**Nanobody Workshop: Reading an Interface One Mutant at a Time**

The target is a DUF3277 family protein from Burkholderiales, and the sequence below may be only one domain of it. The name marks it as a family whose function has not been assigned.

Target sequence: MSDFLNFDDTYTKTALVLGVTATNFKTDDGKQIDQAKVTIYAELSGEMAVGGTGTQLLWGTSANAINLKNSGKQFPAMVELKVRKGARGLGKEAEEIVEFKYLQAARVVPVEPAKRAA

The binder is a nanobody, a single antibody domain of 121 residues. It is numbered sequentially along the chain shown, not by an antibody scheme.

Starting binder sequence: QVQLVESGGGLVQPGGSLRLSCAASGIILSKYDAGWYRQAPGKQRELVARSFGGSITVYADSVKGRFTISRDNDKSTVYLQMNSLKPEDTAVYYCNISEKYTPGSPNYESWGQGTQVTVSS

The two are predicted to dock like this:
């Protein structure tokens, strides 16, 4: 099992995690959907962009989200993530989190734009 | 290629202030997240503050209200203003510059060599 986690296809990123959610339900044909998703902060880019957004990555099953909720850890938070890379140049498959290390609660403060003299 | 040089550390009494500077060369600073981390002896490195550019700034709860991160993109410099210093703030302070998250990318980070801050009477 852990041989998969020893591949060079992972990287570590310290991210601002806005929150964690989960999906756990049965489809009409009886299949179980069970996954957790982590939302990380990303600045919007481009000439016409203002502000930021959330980008979601998969993180195992809903148990991960439930355990975080039961632990009482606060969000938003700085978190060290170990992420399995998606395939580059092949339509950019979704990346997934293989390790989640909570560092500390984060106090988010908006940056006030400089006011220009009119 | 990226070089980060911290300065402004030193010895200060409790209640005092220091201003740390991080000169970042080899980059266009406005395109990066920038932060300050600290590490006391025998402890793991911890976040102090992180600037995500134009939208938000993040602080550790232990320094909120006392420390302020800022940047001057024209001077390619990141600052940490530290007020009301406490002995618990004693640590080596490291500047960090990181690429913004891009799926499938290594998301390169760079660290300075650190500057010592000692708060003691």
């Amino acid at each position: 099992m852990s041989d998969f986690l020893n591949f060079d296809d992972t990287y570590t990123k310290t991210a601002l995690v806005l929150g964690v959610t989960a999906t756990n339900f049965k489809t009409d044909d009886g299949k179980q959907i069970d996954q957790a998703k982590v939302t990380i902060y990303a600045e919007l880019s481009g000439e016409m962009a203002v502000g930021g957004t959330g980008t979601q990555l998969l993180w195992g099953t809903s148990a991960n989200a439930i355990n975080l909720k039961n632990s009482g850890k606060q969000f938003p938070a700085m978190v060290e993530l170990k992420v399995r890379k998606g395939a580059r140049g092949l339509g950019k498959e979704a990346e997934e989190i293989v390790e989640f290390k909570y560092l500390q609660a984060a106090r988010v403060v908006p940056v006030e734009p400089a006011k220009r003299a009119a | 290629q990226v070089q980060l040089v911290e300065s402004g550390g030193g010895l200060v009494q409790p209640g005092g202030s220091l201003r740390l500077s991080c000169a970042a060369s080899g980059i266009i600073l406005s395109k990066y997240d920038a932060g300050w981390y600290r590490q006391a002896p025998g402890k793991q490195r911890e976040l102090v503050a992180r600037s995500f550019g134009g939208s938000i700034t993040v602080y550790a709860d232990s320094v909120k209200g006392r420390f302020t991160i800022s940047r001057d993109n024209d001077k390619s410099t990141v600052y940490l203003q530290m007020n009301s210093l406490k002995p618990e703030d004693t640590a080596v302070y490291y500047c960090n510059i990181s690429e913004k998250y891009t799926p499938g990318s290594p998301n390169y980070e760079s660290w300075g060599q650190g500057t010592q801050v000692t708060v003691s009477s």

The site on the target is mostly strand. It has a greasy area around Leu16, Tyr41, Met78, Ala106 and Val108, acidic residues at Glu43, Glu93 and Glu95, and basic ones at Lys13, Lys85 and Arg107. The binder's CDR2 runs beside the target's 107 to 111 stretch, where Ser55, Thr57 and Tyr59 form backbone-to-backbone hydrogen bonds with Val111, Val109 and Arg107. Between those three, the side chains of Phe52, Ile56 and Val58 cover the greasy area. CDR3 lies over Tyr11, Lys13, Ile40 and Glu95.

Every structure and every effect on binding described here is computed; nothing has been measured in a laboratory.

Each mutant below carries one or more changes to the working design, which is the best version so far. A mutant replaces the working design only if it is predicted to bind better. Try to answer each question before reading on.

Mutant 1. Tell me whether the Ile28Thr, Gly54Asn variant gains or loses affinity for the target. In the working design, Ile28 in CDR1 has no lasting contact with the target, and Gly54 in CDR2 only grazes the target's Glu43 and Val111.

Prediction: Neither; affinity is about the same, and the working design stays as it is. Thr28 still touches nothing, while the backbone of Asn54 now hydrogen-bonds to Glu43. Elsewhere, binder Lys100 gains a salt bridge with Glu43 and binder Arg50 loses its packing against Met78. These gains and losses may simply offset each other.

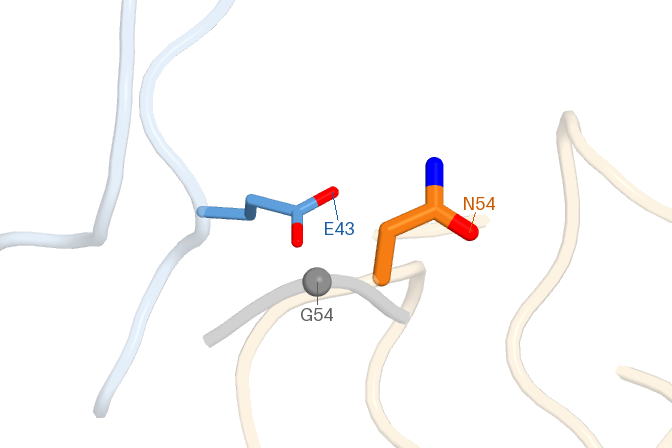
Close-up of Gly54Asn, with the old side chain in gray, the new one in orange and the target's Glu43 in blue. Here and below, any dashes link polar atoms that lie close in one sampled model; some don't hold up in repeat predictions, and the text doesn't count them.

Mutant 2. What's the verdict on Val58Asp with Pro103Arg? Val58 in CDR2 sits against the target's Leu16, Met78, Ala106 and Val108. Pro103 in CDR3 makes only slight contact with Glu95.

Prediction: Unfavourable, with weaker binding; both changes are dropped. The model finds no placement it can trust, so there are no new contacts to read. A likely culprit is Asp58, which puts a negative charge among greasy side chains, though the two changes are not tested apart.

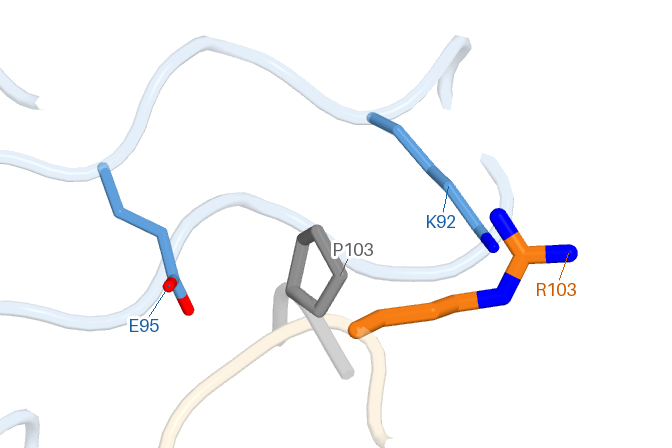
Close-up of Pro103Arg, laid onto the earlier design's pose, with the target's Lys92 and Glu95.

Mutant 3. Characterise the binding outcome of Gly54Asn, Ile56Pro and Ser105Gly together. Gly54 again has only its light touch on Glu43 and Val111. Ile56, in the middle of CDR2, packs against the target's Tyr41 and Val108. Ser105 in CDR3 brushes Tyr11 and Glu95.

Prediction: Impaired binding; the working design is unchanged. Once more the model gives no reliable pose. Gly54Asn is neutral beside Ile28Thr in mutant 1, so suspicion leans towards the other two changes. Proline is smaller than isoleucine and probably covers less of the greasy surface.

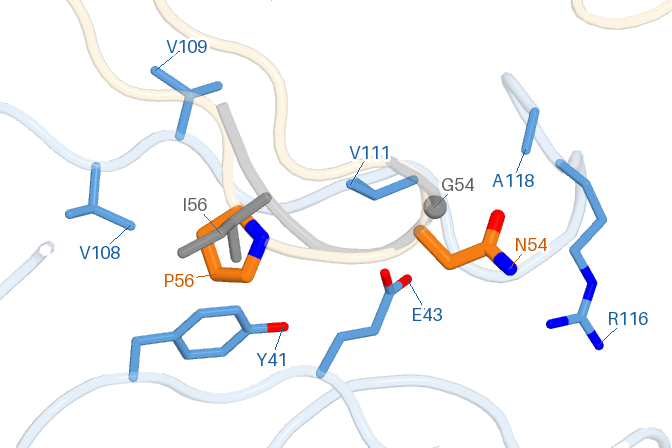
Close-up of Ile56Pro and Gly54Asn, with the target's Tyr41, Glu43, Val108, Val109 and Val111 among the residues drawn.

Mutant 4. Does Tyr101Trp with Gly104Met leave binding intact? Both positions are in CDR3. Tyr101 packs on the target's Lys13 and Ile40, and its side chain hydrogen-bonds to Glu95. Gly104 offers a backbone hydrogen bond to Glu95.

Prediction: Yes, and it improves it; both changes join the working design. Trp101 gives up the bond to Glu95 but now covers Lys13, Ala15, Ile40, Leu57 and Leu81. Met104 packs on Glu93, and its backbone bonds to Lys85 instead. Binder Pro106 also gains contact with Tyr11, while Arg50 loses a hydrogen bond to Thr14 and Asn107 its packing on Tyr11. The larger aromatic surface of tryptophan probably helps, although Met104 arrives with it and may share the credit.

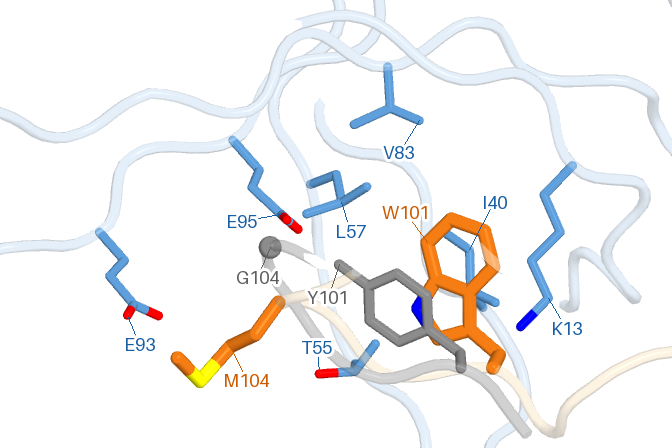
Close-up of Tyr101Trp and Gly104Met, with the target's Lys13, Ile40, Leu57, Glu93 and Glu95 among the residues drawn.

Mutant 5. Rate Arg50Pro, Phe52Tyr, Thr57Asp and Asn107Arg as a joint modification to the binder's binding. Arg50 packs on the target's Met78. Phe52 packs on Leu16, Tyr41 and Glu43. Thr57 pairs backbone to backbone with Val109, and Asn107 in CDR3 rests on Lys13.

Prediction: Harmful, most likely; none of the four is kept. Pro50 still reaches Met78, Tyr52 keeps Leu16 and Tyr41 but not Glu43, and Asp57 keeps its backbone pairing and adds Val111. Arg107 of the binder, however, has no lasting contact, and Val58 loses Val108. One plausible cost is like charge, since the new arginine replaces a residue that sat on Lys13.

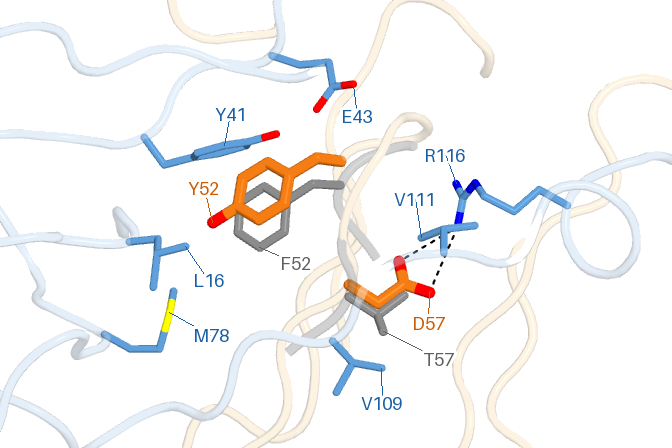
Close-up of Phe52Tyr and Thr57Asp, with the target's Leu16, Tyr41, Glu43, Met78, Val109 and Val111 among the residues drawn.

Mutant 6. Is binding to the target preserved in the Ser55Glu, Thr102Asp variant? Ser55 in CDR2 is busy: it hydrogen-bonds to the target's Glu43 through both backbone and side chain, packs on Gly51 and pairs with the backbone of Val111. Thr102 in CDR3 lightly touches Tyr11 and Lys13.

Prediction: No, it's reduced; the working design stands. Glu55 keeps the backbone bonds and the Gly51 packing, and its side chain bonds to the backbone of Gly51, but the side-chain hydrogen bond to Glu43 is gone. Asp102 makes no steady contact. Lys100 gains a salt bridge with Glu43, which evidently does not compensate in the model. A negative side chain pressed against Glu43 is a plausible problem.

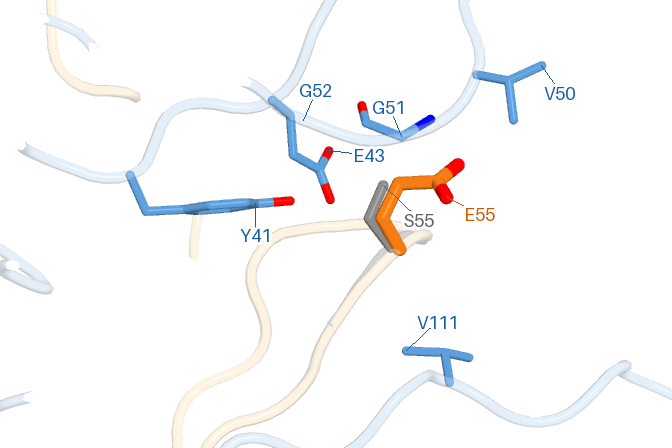
Close-up of Ser55Glu, with the target's Tyr41, Glu43, Gly51, Gly52 and Val111 among the residues drawn.

Mutant 7. Tell me whether the Gly54Ile, Ile56Tyr variant gains or loses affinity for the target. Gly54 has little contact, just an edge against Glu43 and Val111. Ile56 covers Tyr41 and Val108.

Prediction: It loses affinity, and by a wide margin; neither change is adopted. No dependable pose emerges, so the contacts cannot show why. Tyrosine is bulkier and more polar than isoleucine, which may suit this greasy spot poorly, but Ile54 could be at fault too.

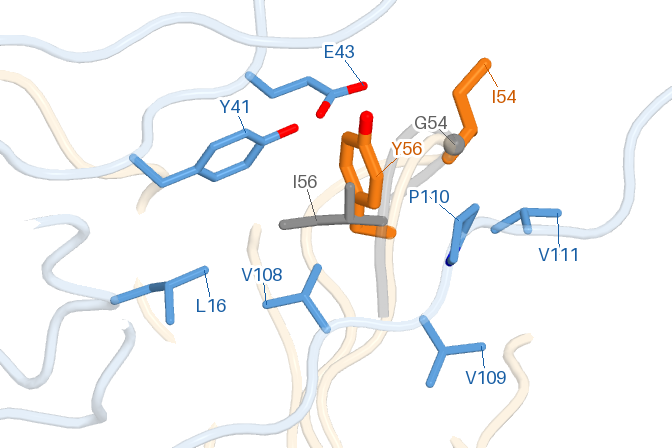
Close-up of Ile56Tyr and Gly54Ile, with the target's Leu16, Tyr41, Glu43, Val108 and Val111 among the residues drawn.

Mutant 8. What's the verdict on Val58Tyr with Asn107Tyr? Val58 now packs on the target's Leu16, Ala106 and Val108, and Asn107 lies against Lys13.

Prediction: Unfavourable, with much weaker binding; the working design is untouched. The model again fails to settle on a pose. Tyrosine is far larger than valine and may not fit at position 58, though the second tyrosine clouds that reading.

Mutant 9. Characterise the binding outcome of Ser55His, Ile56Asn, Val58Lys and Asn107Ser combined. Ser55 holds Glu43, Gly51 and Val111 as before. Ile56 packs on Tyr41 and Val108, Val58 on Leu16, Ala106 and Val108, and Asn107 on Lys13.

Prediction: Severely impaired binding; all four changes are discarded. There is no pose firm enough to interpret. Two neighbouring greasy contacts become polar or charged at once, which probably costs a good deal, but the mutant cannot divide the blame.

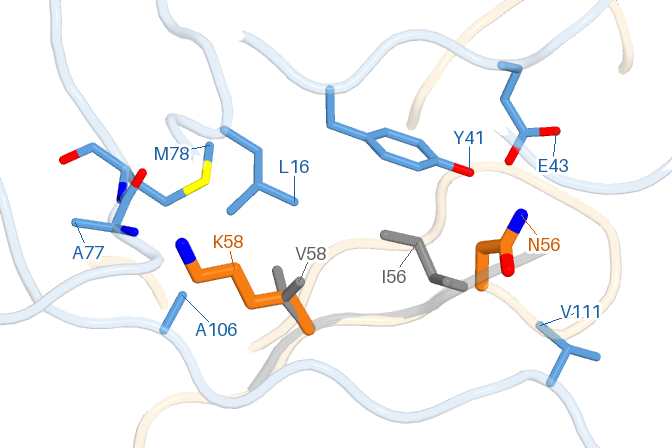
Close-up of Ile56Asn and Val58Lys, laid onto the earlier design's pose, with the target's Leu16, Tyr41, Met78 and Ala106 among the residues drawn.

Mutant 10. Does the Arg50Glu, Ile56Lys, Tyr59Arg combination leave binding intact? Arg50 packs on Met78 and Ile56 on Tyr41 and Val108. Tyr59, at the end of CDR2, pairs backbone to backbone with the target's Arg107 and packs on Val109.

Prediction: No, it impairs binding badly, and the working design stays put. The computed pose is too uncertain to give contacts. Lys56 would set a positive charge where a greasy side chain had been, a likely penalty, although the other two changes may contribute.

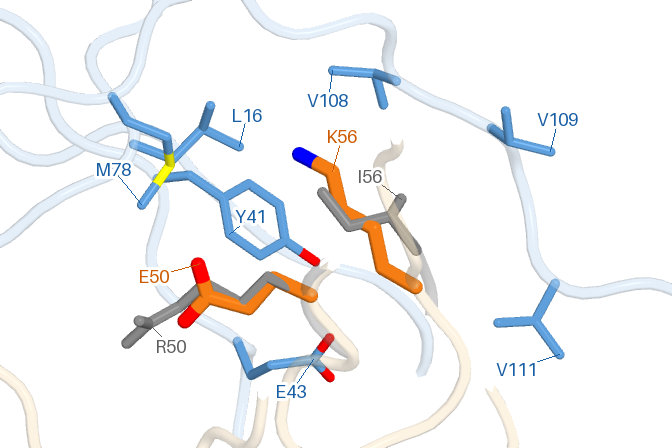
Close-up of Ile56Lys and Arg50Glu, laid onto the earlier design's pose, with the target's Leu16, Tyr41, Met78 and Val108 among the residues drawn.

Mutant 11. Rate Phe52Met, Val58Ile and Asn107Asp as a modification to the binder's binding. Phe52 packs on the target's Leu16, Tyr41 and Glu43, Val58 on Leu16, Ala106 and Val108, and Asn107 on Lys13.

Prediction: Beneficial, most likely; all three changes are carried forward. Met52 keeps Leu16 and Tyr41 but leaves Glu43. Ile58 keeps its neighbours and adds Met78. Asp107 forms a salt bridge with Lys13, and its side chain hydrogen-bonds to the backbone of Thr14. Lys100 now packs on Glu43, while Leu47 drops Met78. The opposite charges of Asp107 and Lys13 offer the plainest explanation, but the three changes are not separated.

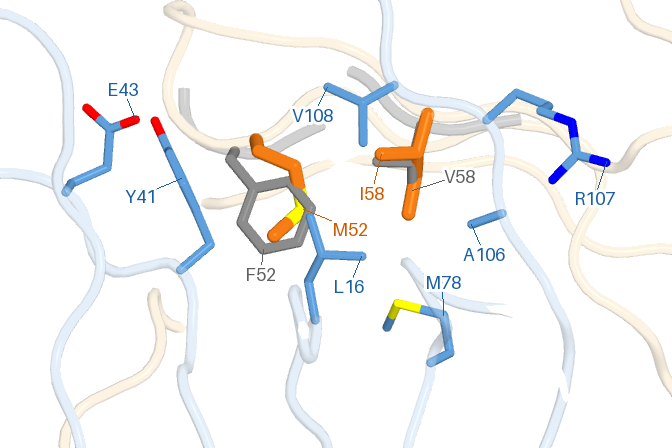
Close-up of Val58Ile and Phe52Met, with the target's Leu16, Tyr41, Met78, Ala106 and Val108 among the residues drawn.

Mutant 12. Is binding to the target preserved in the Gly54Asn, Thr102Glu, Ser105Ile, Glu109Gln variant? Gly54 barely meets Val111. Thr102 and Ser105 each hydrogen-bond to the target's Lys13 through their backbones, and Glu109, at the far end of CDR3, has no steady contact.

Prediction: Preserved and improved; the four changes enter the working design. The backbone of Asn54 bonds to Glu43, Glu102 and Ile105 retain their backbone bonds to Lys13, and Gln109 just reaches Thr14. Met104 also spreads onto Lys85 and Glu95. A negative Glu102 near Lys13 may help by charge, though no salt bridge is modelled and no single change can be credited.

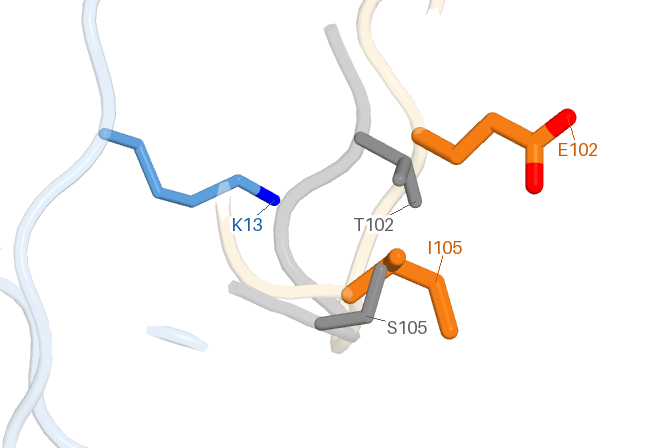
Close-up of Ser105Ile and Thr102Glu, with the target's Lys13.

Mutant 13. Tell me whether the Ile56Met, Ile58Thr, Tyr59Ser, Met104Arg variant gains or loses affinity for the target. Ile56 covers Tyr41 and Val108; Ile58 covers Leu16, Met78, Ala106 and Val108. Tyr59 pairs with Arg107 and packs on Val109. Met104 packs on Lys85, Glu93, Ala94 and Glu95, with a backbone bond to Glu95.

Prediction: It loses a great deal of affinity, and the working design is kept. Met56 holds its contacts and adds Pro110, but Thr58 loses Met78 and Ser59 loses Val109. Arg104 packs only on Glu95, though its backbone bonds to both Tyr11 and Glu95. The smaller, more polar side chains at 58 and 59 probably surrender greasy contact, with Arg104 a possible further cost.

Mutant 14. What's the verdict on Asn54Gln with Ile56Val? Asn54 gives a backbone hydrogen bond to Glu43, and Ile56 packs on Tyr41 and Val108.

Prediction: Unfavourable, with weaker binding; neither change is taken up. Gln54 and Val56 keep the same contacts, and Ile58 even gains packing on Arg107, but Ser55 loses its backbone bond to Glu43. Valine is slightly smaller than isoleucine and may fill the spot less well; the contacts alone explain little.

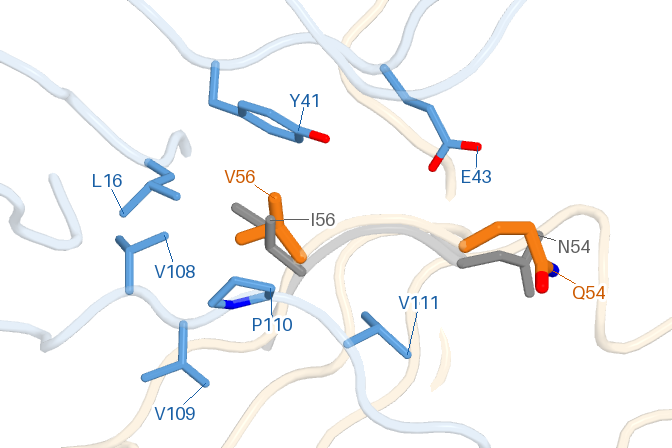
Close-up of Ile56Val and Asn54Gln, with the target's Tyr41, Glu43, Val108 and Val111 among the residues drawn.

Mutant 15. Characterise the binding outcome of Leu29Phe, Ser98Ala and Glu99Thr. Leu29 is in CDR1, and Ser98 and Glu99 open CDR3. None of them has a lasting contact with the target.

Prediction: Improved binding; all three changes are adopted. The new residues do not touch the target either. Arg50 regains packing on Met78, and Ser55 now packs on Glu43 as well as bonding to it. Any benefit would have to be indirect, and the contacts do not show how it arises.

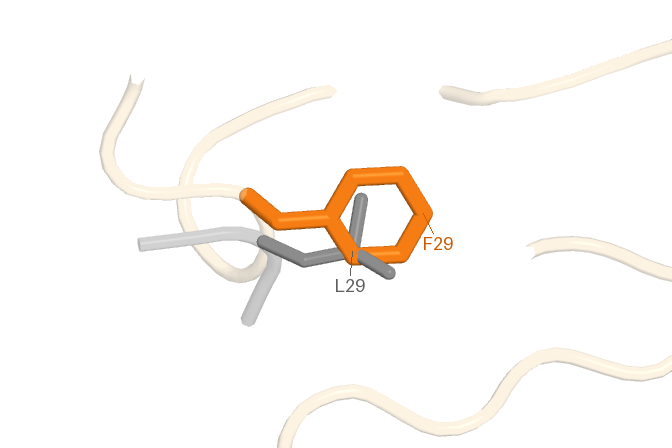
Close-up of Leu29Phe, with no target residue close enough to be drawn.

Mutant 16. Does the Arg50Trp, Ser55Arg, Tyr59His combination leave binding intact? Arg50 packs on Met78. Ser55 bonds to Glu43 through backbone and side chain, packs on Glu43 and Gly51, and pairs with Val111. Tyr59 pairs with Arg107 and packs on Val109.

Prediction: No, it impairs binding severely; the working design holds. The whole binder shifts on the target. Trp50 packs on Thr14 and Met78, but Arg55 keeps only the pairing with Val111, and His59 merely skims Gln104. New contacts appear, including a salt bridge from binder Arg45 to Glu80, yet Leu47 and Asn54 lose their backbone bonds. Larger side chains at 50 and 55 may force the shift, though which one matters is unclear.

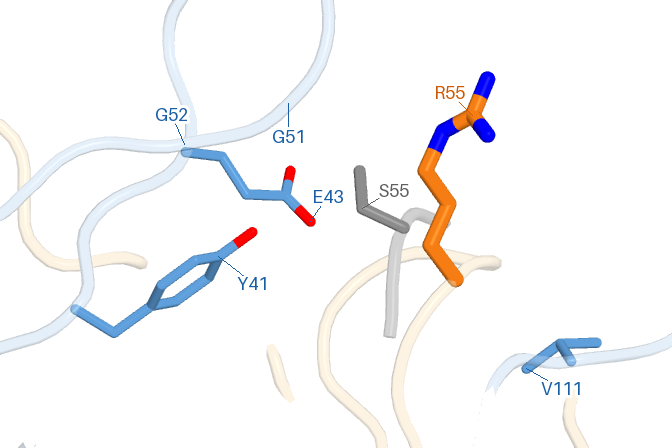
Close-up of Ser55Arg, with the target's Tyr41, Glu43, Gly51, Gly52 and Val111.

Mutant 17. Rate Ile56Val, Tyr59Arg and Ile105Asn as a modification to the binder's binding. Ile56 packs on Tyr41 and Val108, Tyr59 pairs with Arg107 and packs on Val109, and the backbone of Ile105 bonds to Lys13.

Prediction: Harmful, most likely; the working design does not change. Val56 loses Val108, and Arg59 keeps its backbone pairing but not Val109. Asn105 holds its backbone bond. Ser55 no longer packs on Glu43, and Met104 leaves Ala94. Arg59 also brings a positive charge close to the target's Arg107, a probable but unproven cost.

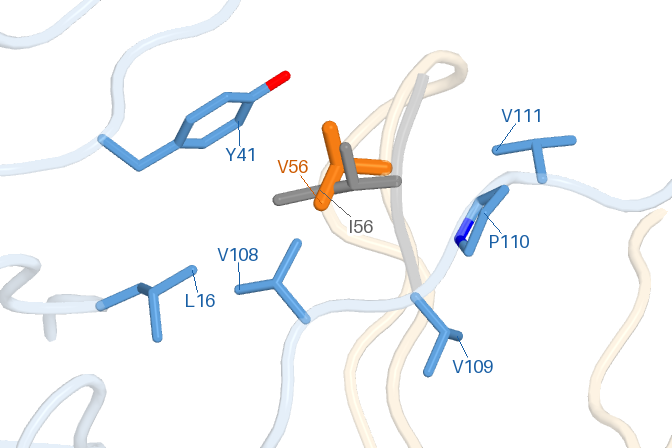
Close-up of Ile56Val, with the target's Leu16, Tyr41, Val108, Val109 and Val111 among the residues drawn.

Mutant 18. Is binding to the target preserved in the Arg50Pro, Met52Ala, Ser55Thr variant? Arg50 packs on Met78 and Met52 on Leu16 and Tyr41. Ser55 keeps its full set of contacts with Glu43, Gly51 and Val111.

Prediction: No, it's greatly reduced, and all three changes are rejected. Pro50 still meets Met78, but Ala52 touches nothing. Thr55 keeps its backbone bonds yet loses the side-chain bond to Glu43. Thr99 gains hydrogen bonds to Lys13, while Ile58 lets go of Val108. Alanine is probably too small to reach the greasy surface that Met52 covers.

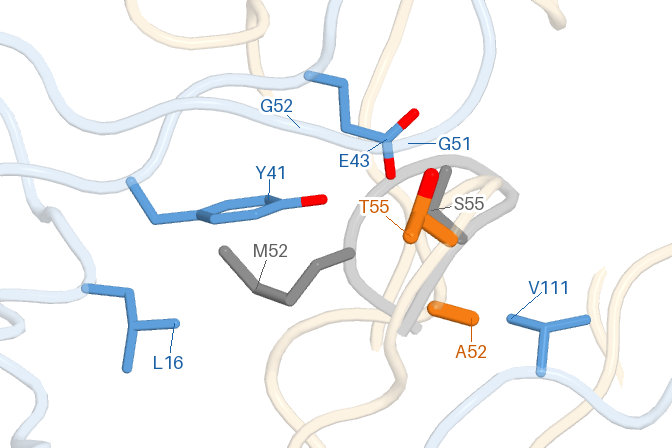
Close-up of Ser55Thr and Met52Ala, with the target's Leu16, Tyr41, Glu43, Gly51 and Val111 among the residues drawn.

Mutant 19. Tell me whether the Met52Trp, Ile56Tyr, Pro103Trp variant gains or loses affinity for the target. Met52 packs on Leu16 and Tyr41, Ile56 on Tyr41 and Val108, and Pro103 only grazes Lys13 and Glu95.

Prediction: It loses affinity, by a large margin, so the working design remains. This happens even though contacts are added: Trp52 spreads over Thr14, Ala15, Leu16, Tyr41 and Met78, Tyr56 adds Pro110, and Trp103 packs on Thr55 and Leu57. Against that, Ser55 loses its packing on Glu43 and Gly51, and Lys100 loses its salt bridge with Glu43. The added bulk may disturb these neighbours.

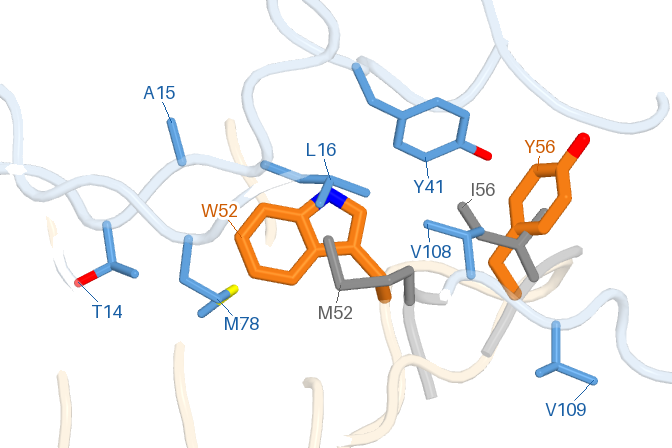
Close-up of Ile56Tyr and Met52Trp, with the target's Leu16, Tyr41, Met78, Val108 and Val109 among the residues drawn.

The overall best is therefore the working design as it stands after mutant 15, and it is predicted to bind far better than the starting binder.

Final binder sequence: QVQLVESGGGLVQPGGSLRLSCAASGIIFSKYDAGWYRQAPGKQRELVARSMGNSITIYADSVKGRFTISRDNDKSTVYLQMNSLKPEDTAVYYCNIATKWEPMIPDYQSWGQGTQVTVSS

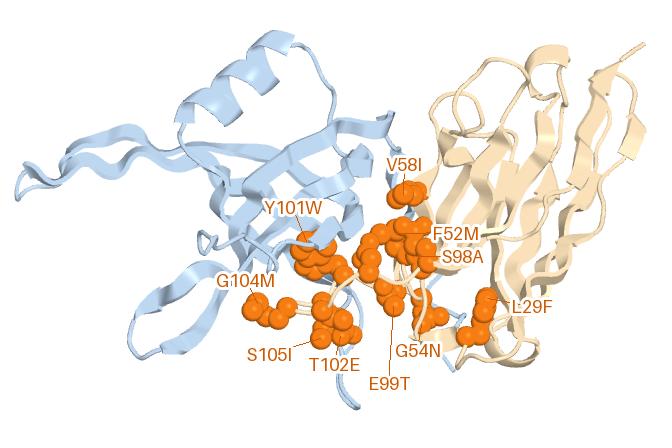
The whole final complex, with the target in pale blue, the binder in pale orange and the side chains that differ from the start as orange spheres.

**What this target wants from a binder**

The predictions favor a CDR2 that lies along the target's 107 to 111 stretch, with Ser55, Thr57 and Tyr59 paired to it through their backbones. Between them, positions 52, 56 and 58 need greasy side chains of moderate size to cover Leu16, Tyr41, Met78, Ala106 and Val108. Methionine at 52 and isoleucine at 58 arrive in a favourable group. Isoleucine at 56 outlasts proline, tyrosine, asparagine, lysine, methionine and valine, though each was tried alongside other changes. Charge, strong polarity or a large ring at these positions is best avoided.

Position 55 favors a small serine that can hydrogen-bond to Glu43; glutamate, histidine, arginine and threonine all appear in weaker mutants. Tyrosine is the safest choice at 59, since arginine, serine and histidine fare no better there. Arg50 is worth keeping for its contact with Met78, although its replacements were never tested alone.

In CDR3, a broad aromatic at 101 suits the surface around Lys13, Ile40 and Leu57, and methionine at 104 suits the patch from Lys85 to Glu95. Near Lys13, an acidic residue at 107 looks well matched, and arginine there looks unwise. Glutamate at 102 is compatible with better binding, but aspartate appears in a weaker mutant, so charge alone is no guarantee.

Two cautions remain. More contacts do not ensure a better prediction, as mutant 19 shows, and changes away from the interface can matter for reasons the contacts leave unexplained, as in mutant 15. Because most changes were tested in groups, these are preferences to test one at a time, not settled rules.